# Mutating a helical minibinder against a Dethiosulfovibrio L7Ae-family protein

A phenylalanine sits in a loop just past the end of a lysine- and arginine-rich helix in the target, ribosomal protein L7Ae/L30e/S12e/Gadd45 from Dethiosulfovibrio. The starting design, a 78-residue minibinder, meets this ring with its second and third helices.

Target sequence: MPDLSWMSFLGLARRAGLLVIGQDNVFTVLQKNKKSYVVIMTSDRSDAVARKAKKEVFSRHSFFQLRTIDREILGEAIGLAGCQIVALPKGEGLTDTVILRLKEGGEAIE

Starting binder: SLQKEVLEEGIKKLREFVEKNKGMPKEKLKKELFDAFVEIMDEIKAKYGDKLSKQELSDLDNLLFNFAQKLAAEIEAN

The two are predicted to dock like this:
């Protein structure tokens, strides 16, 4: 079974107030905030949304495309009915933990 | 495989784009690099769209995007 512990840490990130949730909120912080972010996108997004996200992250953010986790699974992990895109600010230990576990679990396209 | 050959071709085009445009200001070059990635992926879909699966094309898109981001990071570091 794939290691999905990163999703538990994602839930913790939400409770800690670090998680940016949803397409509109994520694009707002990518455009306006001086911080760099890590963006995580579910497997079931439209090509148009994916291209927009890639454009927004390209210059100074990180992007992880999930292979199999869809909006329902990601939403459940963070206490929502559905969610296709989230972001975490770089420079936080919890962000580093989520990303390390995401890479170890093999779910993200690198 | 065809997918691997296409990936290597895309990587080469991205490297050549950056080399050709080294004199451009950094922020402009990074923006133009993203546009080059988009154009390369559109060309790949046009040329190989009936020879590669949907998943193979999606993987190429993500792998080439990741490579373009590495180039952008190199541009910023210099």
């Amino acid at each position: 079974m794939p290691d999905l512990s990163w999703m538990s840490f994602l839930g913790l990130a939400r409770r800690a107030g670090l998680l940016v949730i949803g397409q509109d909120n994520v694009f707002t912080v990518l455009q306006k905030n001086k911080k760099s972010y890590v963006v995580i996108m579910t497997s079931d997004r439209s090509d148009a949304v994916a291209r927009k996200a890639k454009k927004e992250v390209f210059s100074r953010h990180s992007f992880f495309q999930l292979r199999t986790i869809d909006r329902e699974i990601l939403g459940e992990a963070i206490g929502l009915a559905g969610c296709q895109i989230v972001a975490l600010p770089k420079g936080e230990g919890l962000t580093d933990t989520v990303i390390l576990r995401l890479k170890e679990g093999g779910e993200a396209i690198e | 495989s065809l997918q691997k050959e296409v990936l290597e071709e895309g990587i080469k085009k991205l490297r050549e784009f950056v080399e050709k445009n080294k004199g451009m200001p950094k922020e402009k070059l990074k923006k133009e690099l993203f546009d080059a990635f988009v154009e390369i992926m559109d060309e790949i879909k046009a040329k190989y769209g009936d020879k590669l699966s949907k998943q193979e094309l999606s993987d190429l898109d993500n792998l080439l995007f990741n490579f373009a981001q590495k180039l952008a990071a190199e541009i910023e570091a210099n």

Every structure and every effect on binding described here is computed, so each is a plausible estimate and none is a measurement.

At the start, binder L33, F34, F65, A68, Q69 and A72 surround that phenylalanine, target F58. Binder D42 and D61 form salt bridges with target R51 and K54, respectively. Each step mutates the incumbent, meaning the best design so far.

## Step 1: K45W and N66H

With the starting design as the baseline, K45W plus N66H sharply lowers predicted affinity. Binder K45, in helix 2, lies near the like-charged target R51, while binder N66, in helix 3, hydrogen-bonds to the backbone of target E110.

Removing a repulsion looks attractive, but both replacements bring in rings, and the variant cannot be placed reliably on the target. Either mutation could be responsible, and neither is kept.

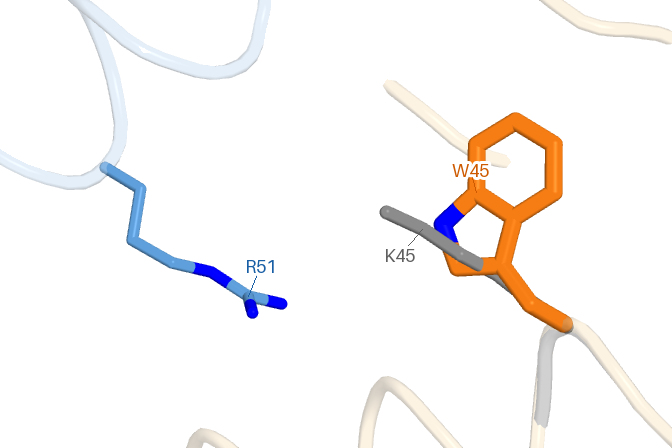
K45W near target R51, overlaid on the earlier design's pose, with the old side chain in gray, the new one in orange and the target residue in blue. In every panel, a dashed line is a polar contact in that particular model; the discussion ignores those that don't recur across predictions.

## Step 2: F34N and D59K

Think of F34N with D59K as a major downgrade to predicted binding. Binder F34 rests against target K54, K55 and F58, and binder D59 grazes target I109. No dependable complex emerges for the variant.

A small, polar asparagine probably cannot replace a ring that covers lysine stems and another aromatic side chain. D59K also adds positive charge facing a basic site, so the blame cannot be divided. Both are dropped.

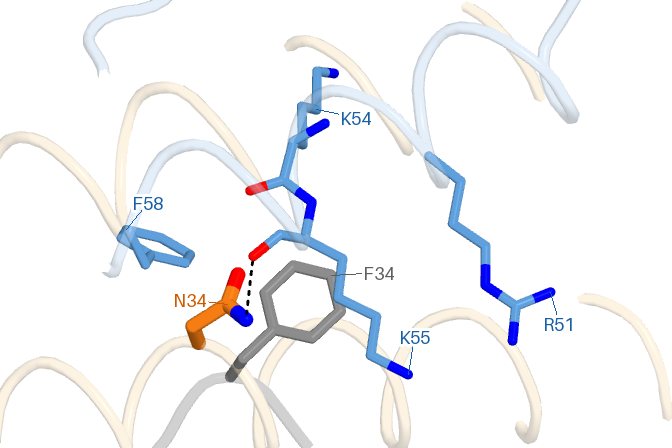
F34N with target R51, K54, K55 and F58.

## Step 3: E76Q

Modelled binding improves after E76Q. Binder position 76, near the end of helix 3, makes no lasting contact with the target as either glutamate or glutamine, so the contacts do not explain the gain. Removing a negative charge near a helix C-terminus may steady the helix. E76Q is carried forward in the new incumbent.

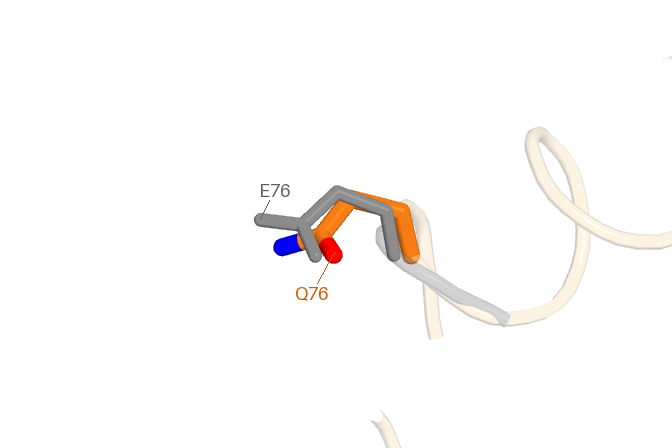
E76Q, with no target residue near enough to be drawn.

## Step 4: K30I

The K30I variant is predicted to bind far less strongly than the incumbent. Binder K30, in helix 2, only brushes target F58 and S59, yet with isoleucine there the binder finds no convincing placement. A flexible, polar side chain may suit this edge of the interface better than a branched hydrocarbon. The incumbent keeps K30.

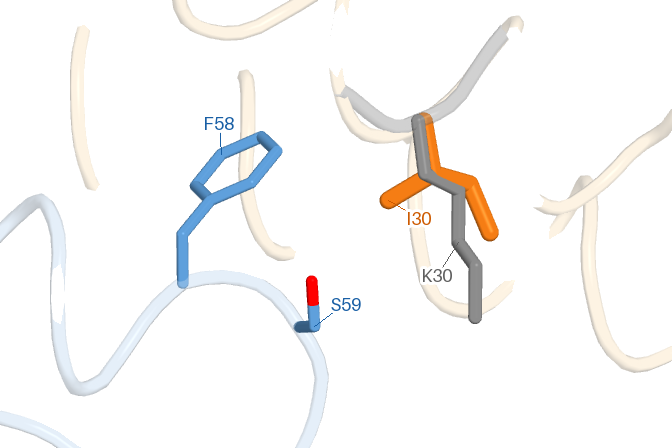
K30I beside target F58 and S59, overlaid on the earlier design's pose.

## Step 5: L33Y and Q69E

Relative to the incumbent, L33Y with Q69E greatly reduces computed affinity. Binder L33 and Q69 both lie against target F58, and Q69 also hydrogen-bonds to the backbone of target F58 and H61.

The variant's position on the target is uncertain. Glutamate lacks the amide with which glutamine donates hydrogen bonds, and tyrosine may be too large for the leucine's space. Either could account for the loss, and neither is retained.

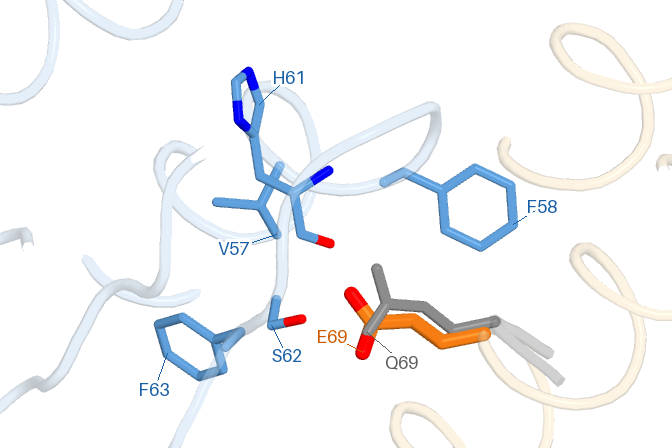
Q69E with target V57, F58, H61, S62 and F63, overlaid on the earlier design's pose.

## Step 6: K30E and A68R

Count K30E with A68R as a downgrade to expected binding. Where binder K30 made only light contact, E30 sits against target S59 and hydrogen-bonds to its side chain and backbone. Binder A68 lay against target F58, whereas R68 merely skims target V57.

Binder L33, F34 and F65 also lose their packing with target F58. A likely reading is that the long arginine disturbs the pocket around the ring and the new hydrogen bonds cannot compensate, although the mutations are not tested separately. The incumbent stands.

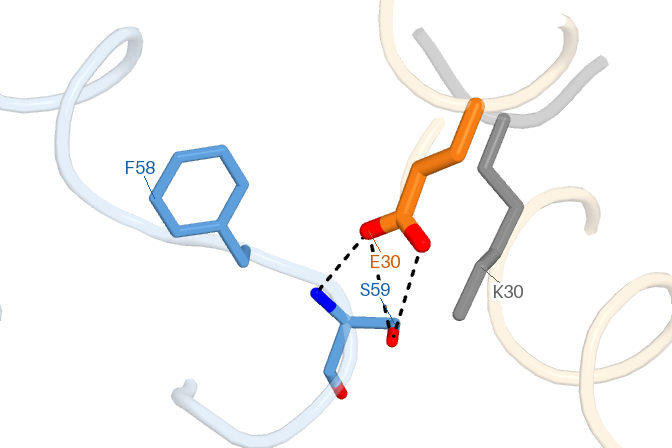
K30E with target F58 and S59.

## Step 7: E39A and Q69N

Predicted binding strengthens after E39A and Q69N. Binder position 39 has no persistent target contact before or after. At binder position 69, the shorter amide stays against target F58, while its backbone hydrogen bonds shift from target F58 and H61 to S59 and H61. Binder K30 and A72 also gain packing with target S59.

Asparagine may let the target loop settle closer, though a contribution from E39A cannot be excluded. Both mutations join E76Q in the incumbent.

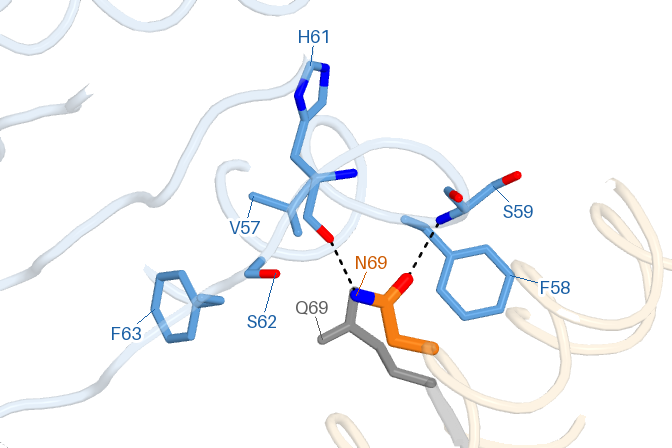
Q69N with target V57, F58, S59, H61, S62 and F63.

## Step 8: K30I

Made in the updated incumbent, the K30I variant is expected to bind much more weakly. Binder K30 now lies against target S59 and hydrogen-bonds to it. I30 contacts target F58 instead, and binder V38 loses its packing with target R51.

Isoleucine cannot supply the hydrogen bond, and extra hydrophobic contact with the ring is apparently a poor substitute. The lysine stays.

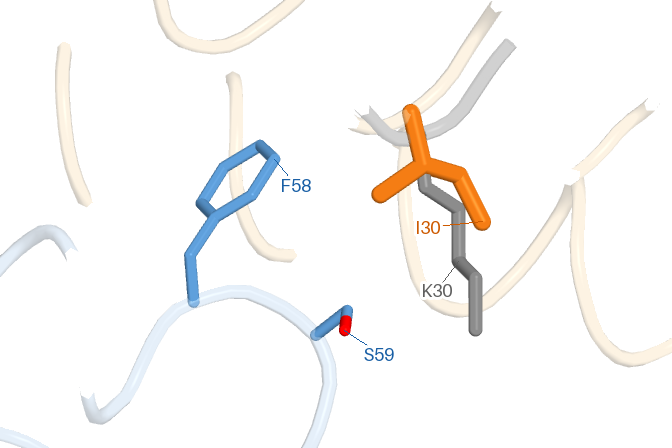
K30I with target F58 and S59.

## Step 9: F34E and N62W

Against the incumbent, F34E plus N62W lowers modelled affinity steeply. Binder E34 still touches target F58 but gives up the phenylalanine's contacts with target K54 and K55. Binder N62 hydrogen-bonds to target K54 and lies against Q65 and I109. W62 loses that bond and spreads across target A50, K54, F63, Q65 and I109.

Elsewhere, binder V38 and K45 lose contact with target R51, as does binder A68 with target F58. The tryptophan may wedge the surfaces apart, or the missing F34 ring may matter more. Both mutations are discarded.

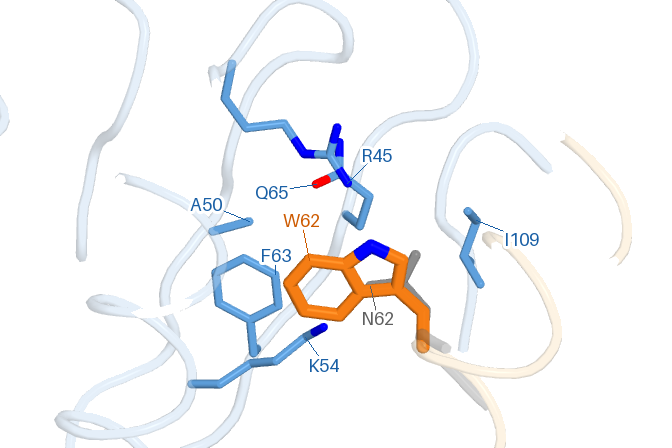
N62W with target R45, A50, K54, F63, Q65 and I109.

## Step 10: S58T

Think of S58T as a large downgrade to computed binding. Binder S58, in helix 3, makes glancing contact with target R45, and T58 makes equally faint contact with target Q65. Across the interface, binder K30 loses its packing with target S59.

The added methyl group may shift how the binder sits, but these small changes do not account well for so large a loss. The incumbent is unchanged.

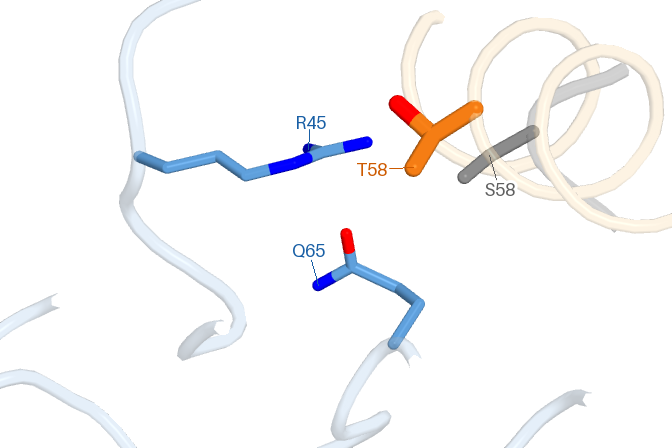
S58T with target R45 and Q65.

## Step 11: F65V

Predicted binding deteriorates severely after F65V. Binder F65 occupies the middle of the site, touching target K54, V57, F58 and F63, and the valine variant has no well-defined bound arrangement. Valine is hydrophobic too, but is presumably too short to span this patch. As a lone mutation, it points directly to the importance of F65, which stays.

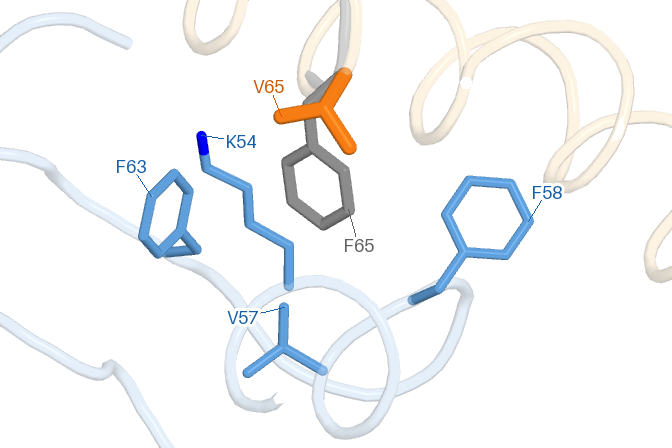
F65V with target K54, V57, F58 and F63.

## Step 12: K30I and L60I

The variant carrying K30I and L60I is modelled as binding far less strongly than the incumbent. It removes the binder lysine that hydrogen-bonds to target S59, while binder L60 has no regular target contact to lose. The resulting complex is too uncertain to interpret.

K30I alone is enough for a large loss in steps 4 and 8, and L60I does not rescue it. Neither is adopted.

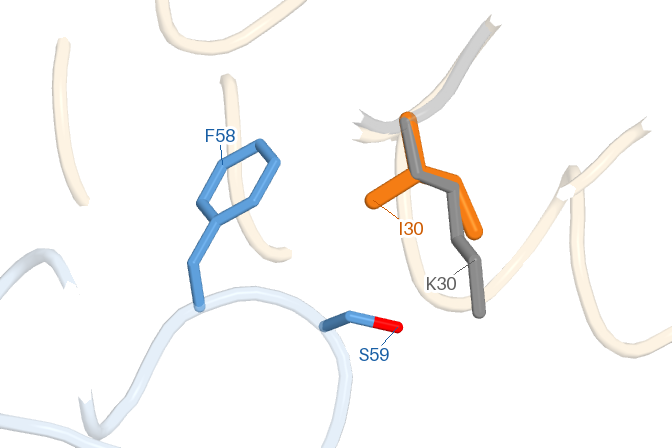
K30I near target F58 and S59, overlaid on the earlier design's pose.

## Step 13: F65Y and Q76E

With the incumbent as the baseline, F65Y plus Q76E cuts predicted affinity sharply. Binder Y65 keeps the contacts with target K54, F58 and F63 and adds hydrogen bonds to the backbone of K54 and F58, but it loses target V57. Binder position 76 remains out of contact.

Fitting a hydroxyl into this patch may cost more than its bonds return. However, Q76E also undoes the gain of step 3, so tyrosine cannot be given all the blame. Both are dropped.

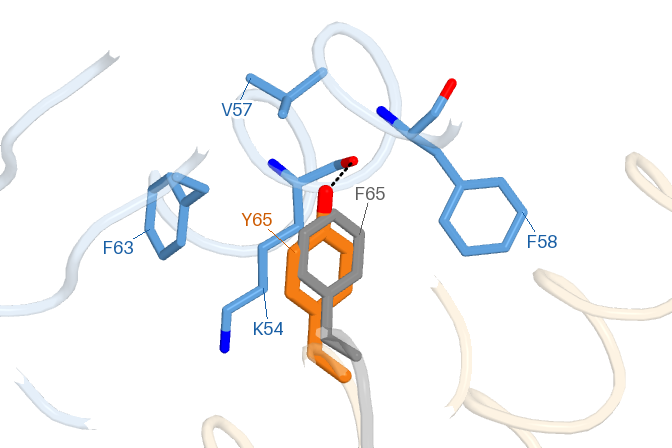
F65Y with target K54, V57, F58 and F63.

## Step 14: N62E

Regard N62E as a severe downgrade to expected binding. Binder N62 hydrogen-bonds to target K54 and nestles against target Q65 and I109. Glutamate might seem a natural partner for the lysine, yet the variant yields no trustworthy placement.

Together with step 9, this suggests that the position suits a compact, neutral, polar side chain. The incumbent retains N62.

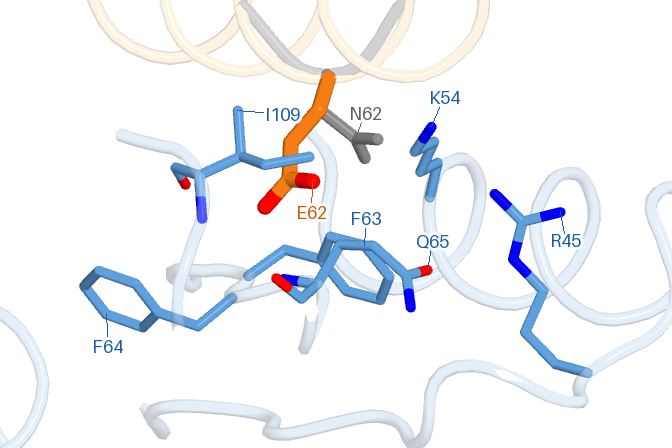
N62E with target R45, K54, F63, F64, Q65 and I109, overlaid on the earlier design's pose.

## Step 15: F65Q and A68W

Computed binding falls a long way after F65Q and A68W. Binder F65 and A68 both border target F58, and how the variant would sit is unresolved. Glutamine removes the central aromatic ring, while tryptophan puts a very large side chain where a methyl group fitted. Either could spoil the fit, and neither is carried forward.

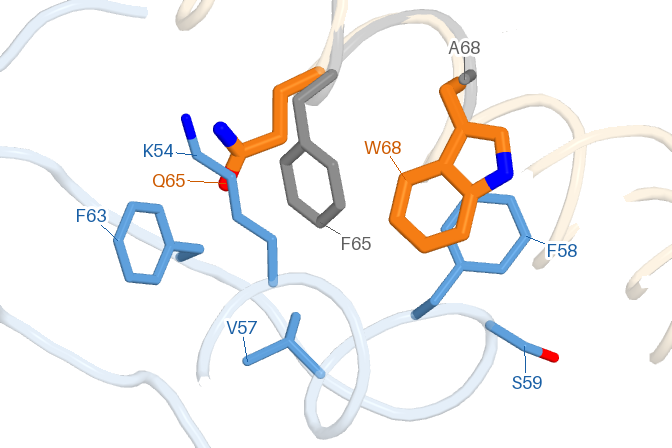
F65Q and A68W with target K54, V57, F58, S59 and F63, overlaid on the earlier design's pose.

## Step 16: L63I and N66H

The variant with L63I and N66H is predicted to bind less strongly than the incumbent. Binder position 63 contacts target I109 as either leucine or isoleucine. Binder N66 lightly touches target F63, I109 and E110, whereas H66 hydrogen-bonds to the backbone of F63 and I109 and leans on E110.

These richer contacts do not explain the decline. Isoleucine's weaker preference for helices is one possible cost, and histidine's bulk is another. The incumbent holds.

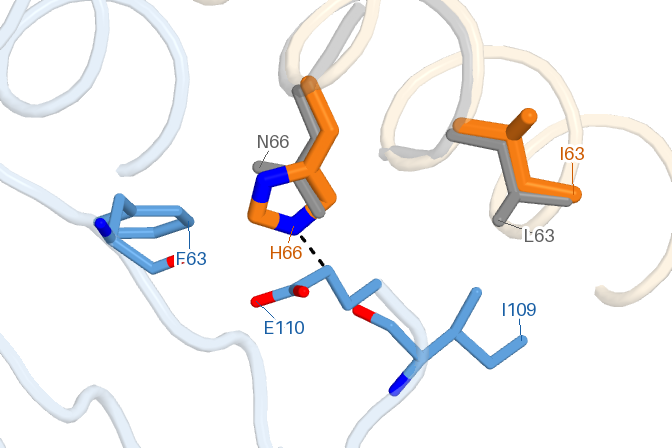
N66H and L63I with target F63, I109 and E110.

## Step 17: N62L and F65Y

Compared with the incumbent, N62L plus F65Y greatly lowers modelled affinity. Binder L62 contacts target F63 and I109 but forfeits the asparagine's hydrogen bond to target K54 and its contact with target Q65. Binder Y65 bonds to the backbone of target K54 and stays against K54 and F58, while losing V57 and F63. Binder K30 also loses its packing with target S59.

As in step 13, tyrosine seems to cover the hydrophobic patch less fully than phenylalanine, though again it is not tested alone. Both mutations are set aside.

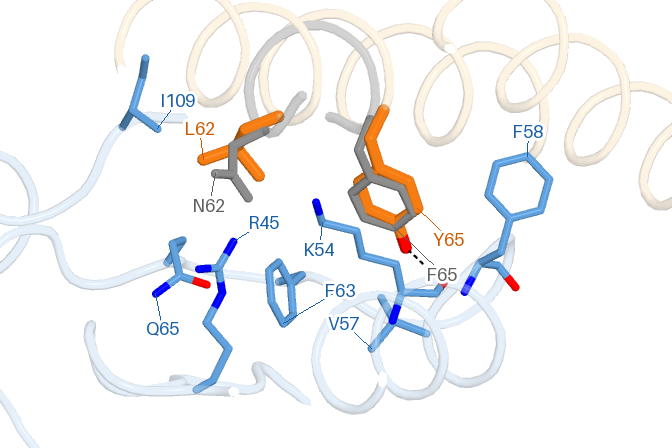
F65Y and N62L with target R45, K54, V57, F58, F63, Q65 and I109.

## Step 18: S58T and A72G

Think of S58T with A72G as an upgrade to predicted binding. Binder position 58 again trades a faint contact with target R45 for one with target Q65. Binder A72 sat against target F58 and S59, which G72 only grazes. Packing is also lost between binder K30 and target S59, binder N62 and target Q65, and binder A68 and target F58.

S58T alone does much worse on the same incumbent in step 10, so A72G makes the difference when threonine is present. Its effect alone is unknown. The thinner contacts do not explain the gain, although glycine may give the target loop room to settle. Both mutations are kept.

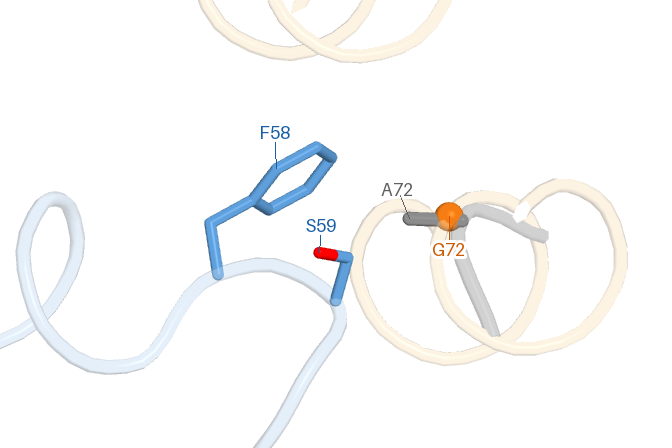
A72G with target F58 and S59.

## The final design

The best design overall comes from step 18. It carries E39A, S58T, Q69N, A72G and E76Q, and is predicted to bind far better than the start, with a confidently modelled interface.

Final binder: SLQKEVLEEGIKKLREFVEKNKGMPKEKLKKELFDAFVAIMDEIKAKYGDKLSKQELTDLDNLLFNFANKLGAEIQAN

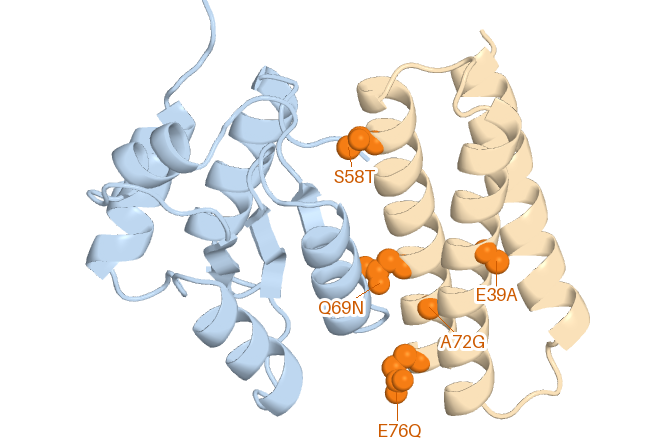
The whole final complex, with the target in pale blue, the binder in pale orange and the side chains that differ from the start as orange spheres.

## What this target wants from a binder

The predictions favor a hydrophobic cradle for target F58, built from binder L33, F34 and F65, with the phenylalanines also covering target K54, K55 and V57. The evidence is clearest for F65. Around this core they favor small neutral amides: binder N69 for the loop backbone at target S59 and H61, binder N62 for target K54, and binder N66, beside the hydrophobic L63, for target I109 and E110.

Complementary charges line the rim of the final model. Binder D61 pairs with target R51 and K54, binder D59 with target R67, and the binder's own K54 with target D47. Binder V38 also rests against target R51. The predictions further prefer lysine at binder position 30, glutamine over glutamate at 76, and glycine at 72 when 58 is threonine.

On the binder, they argue against isoleucine at 30, glutamate at 62, valine at 65 and S58T alone. Less directly, paired mutations warn against polar replacements for F34 or F65 and bulky residues at 62 or 68. Several variants gain hydrogen bonds and still lose predicted affinity, so the predictions favor preserving the cradle around target F58 over simply adding contacts.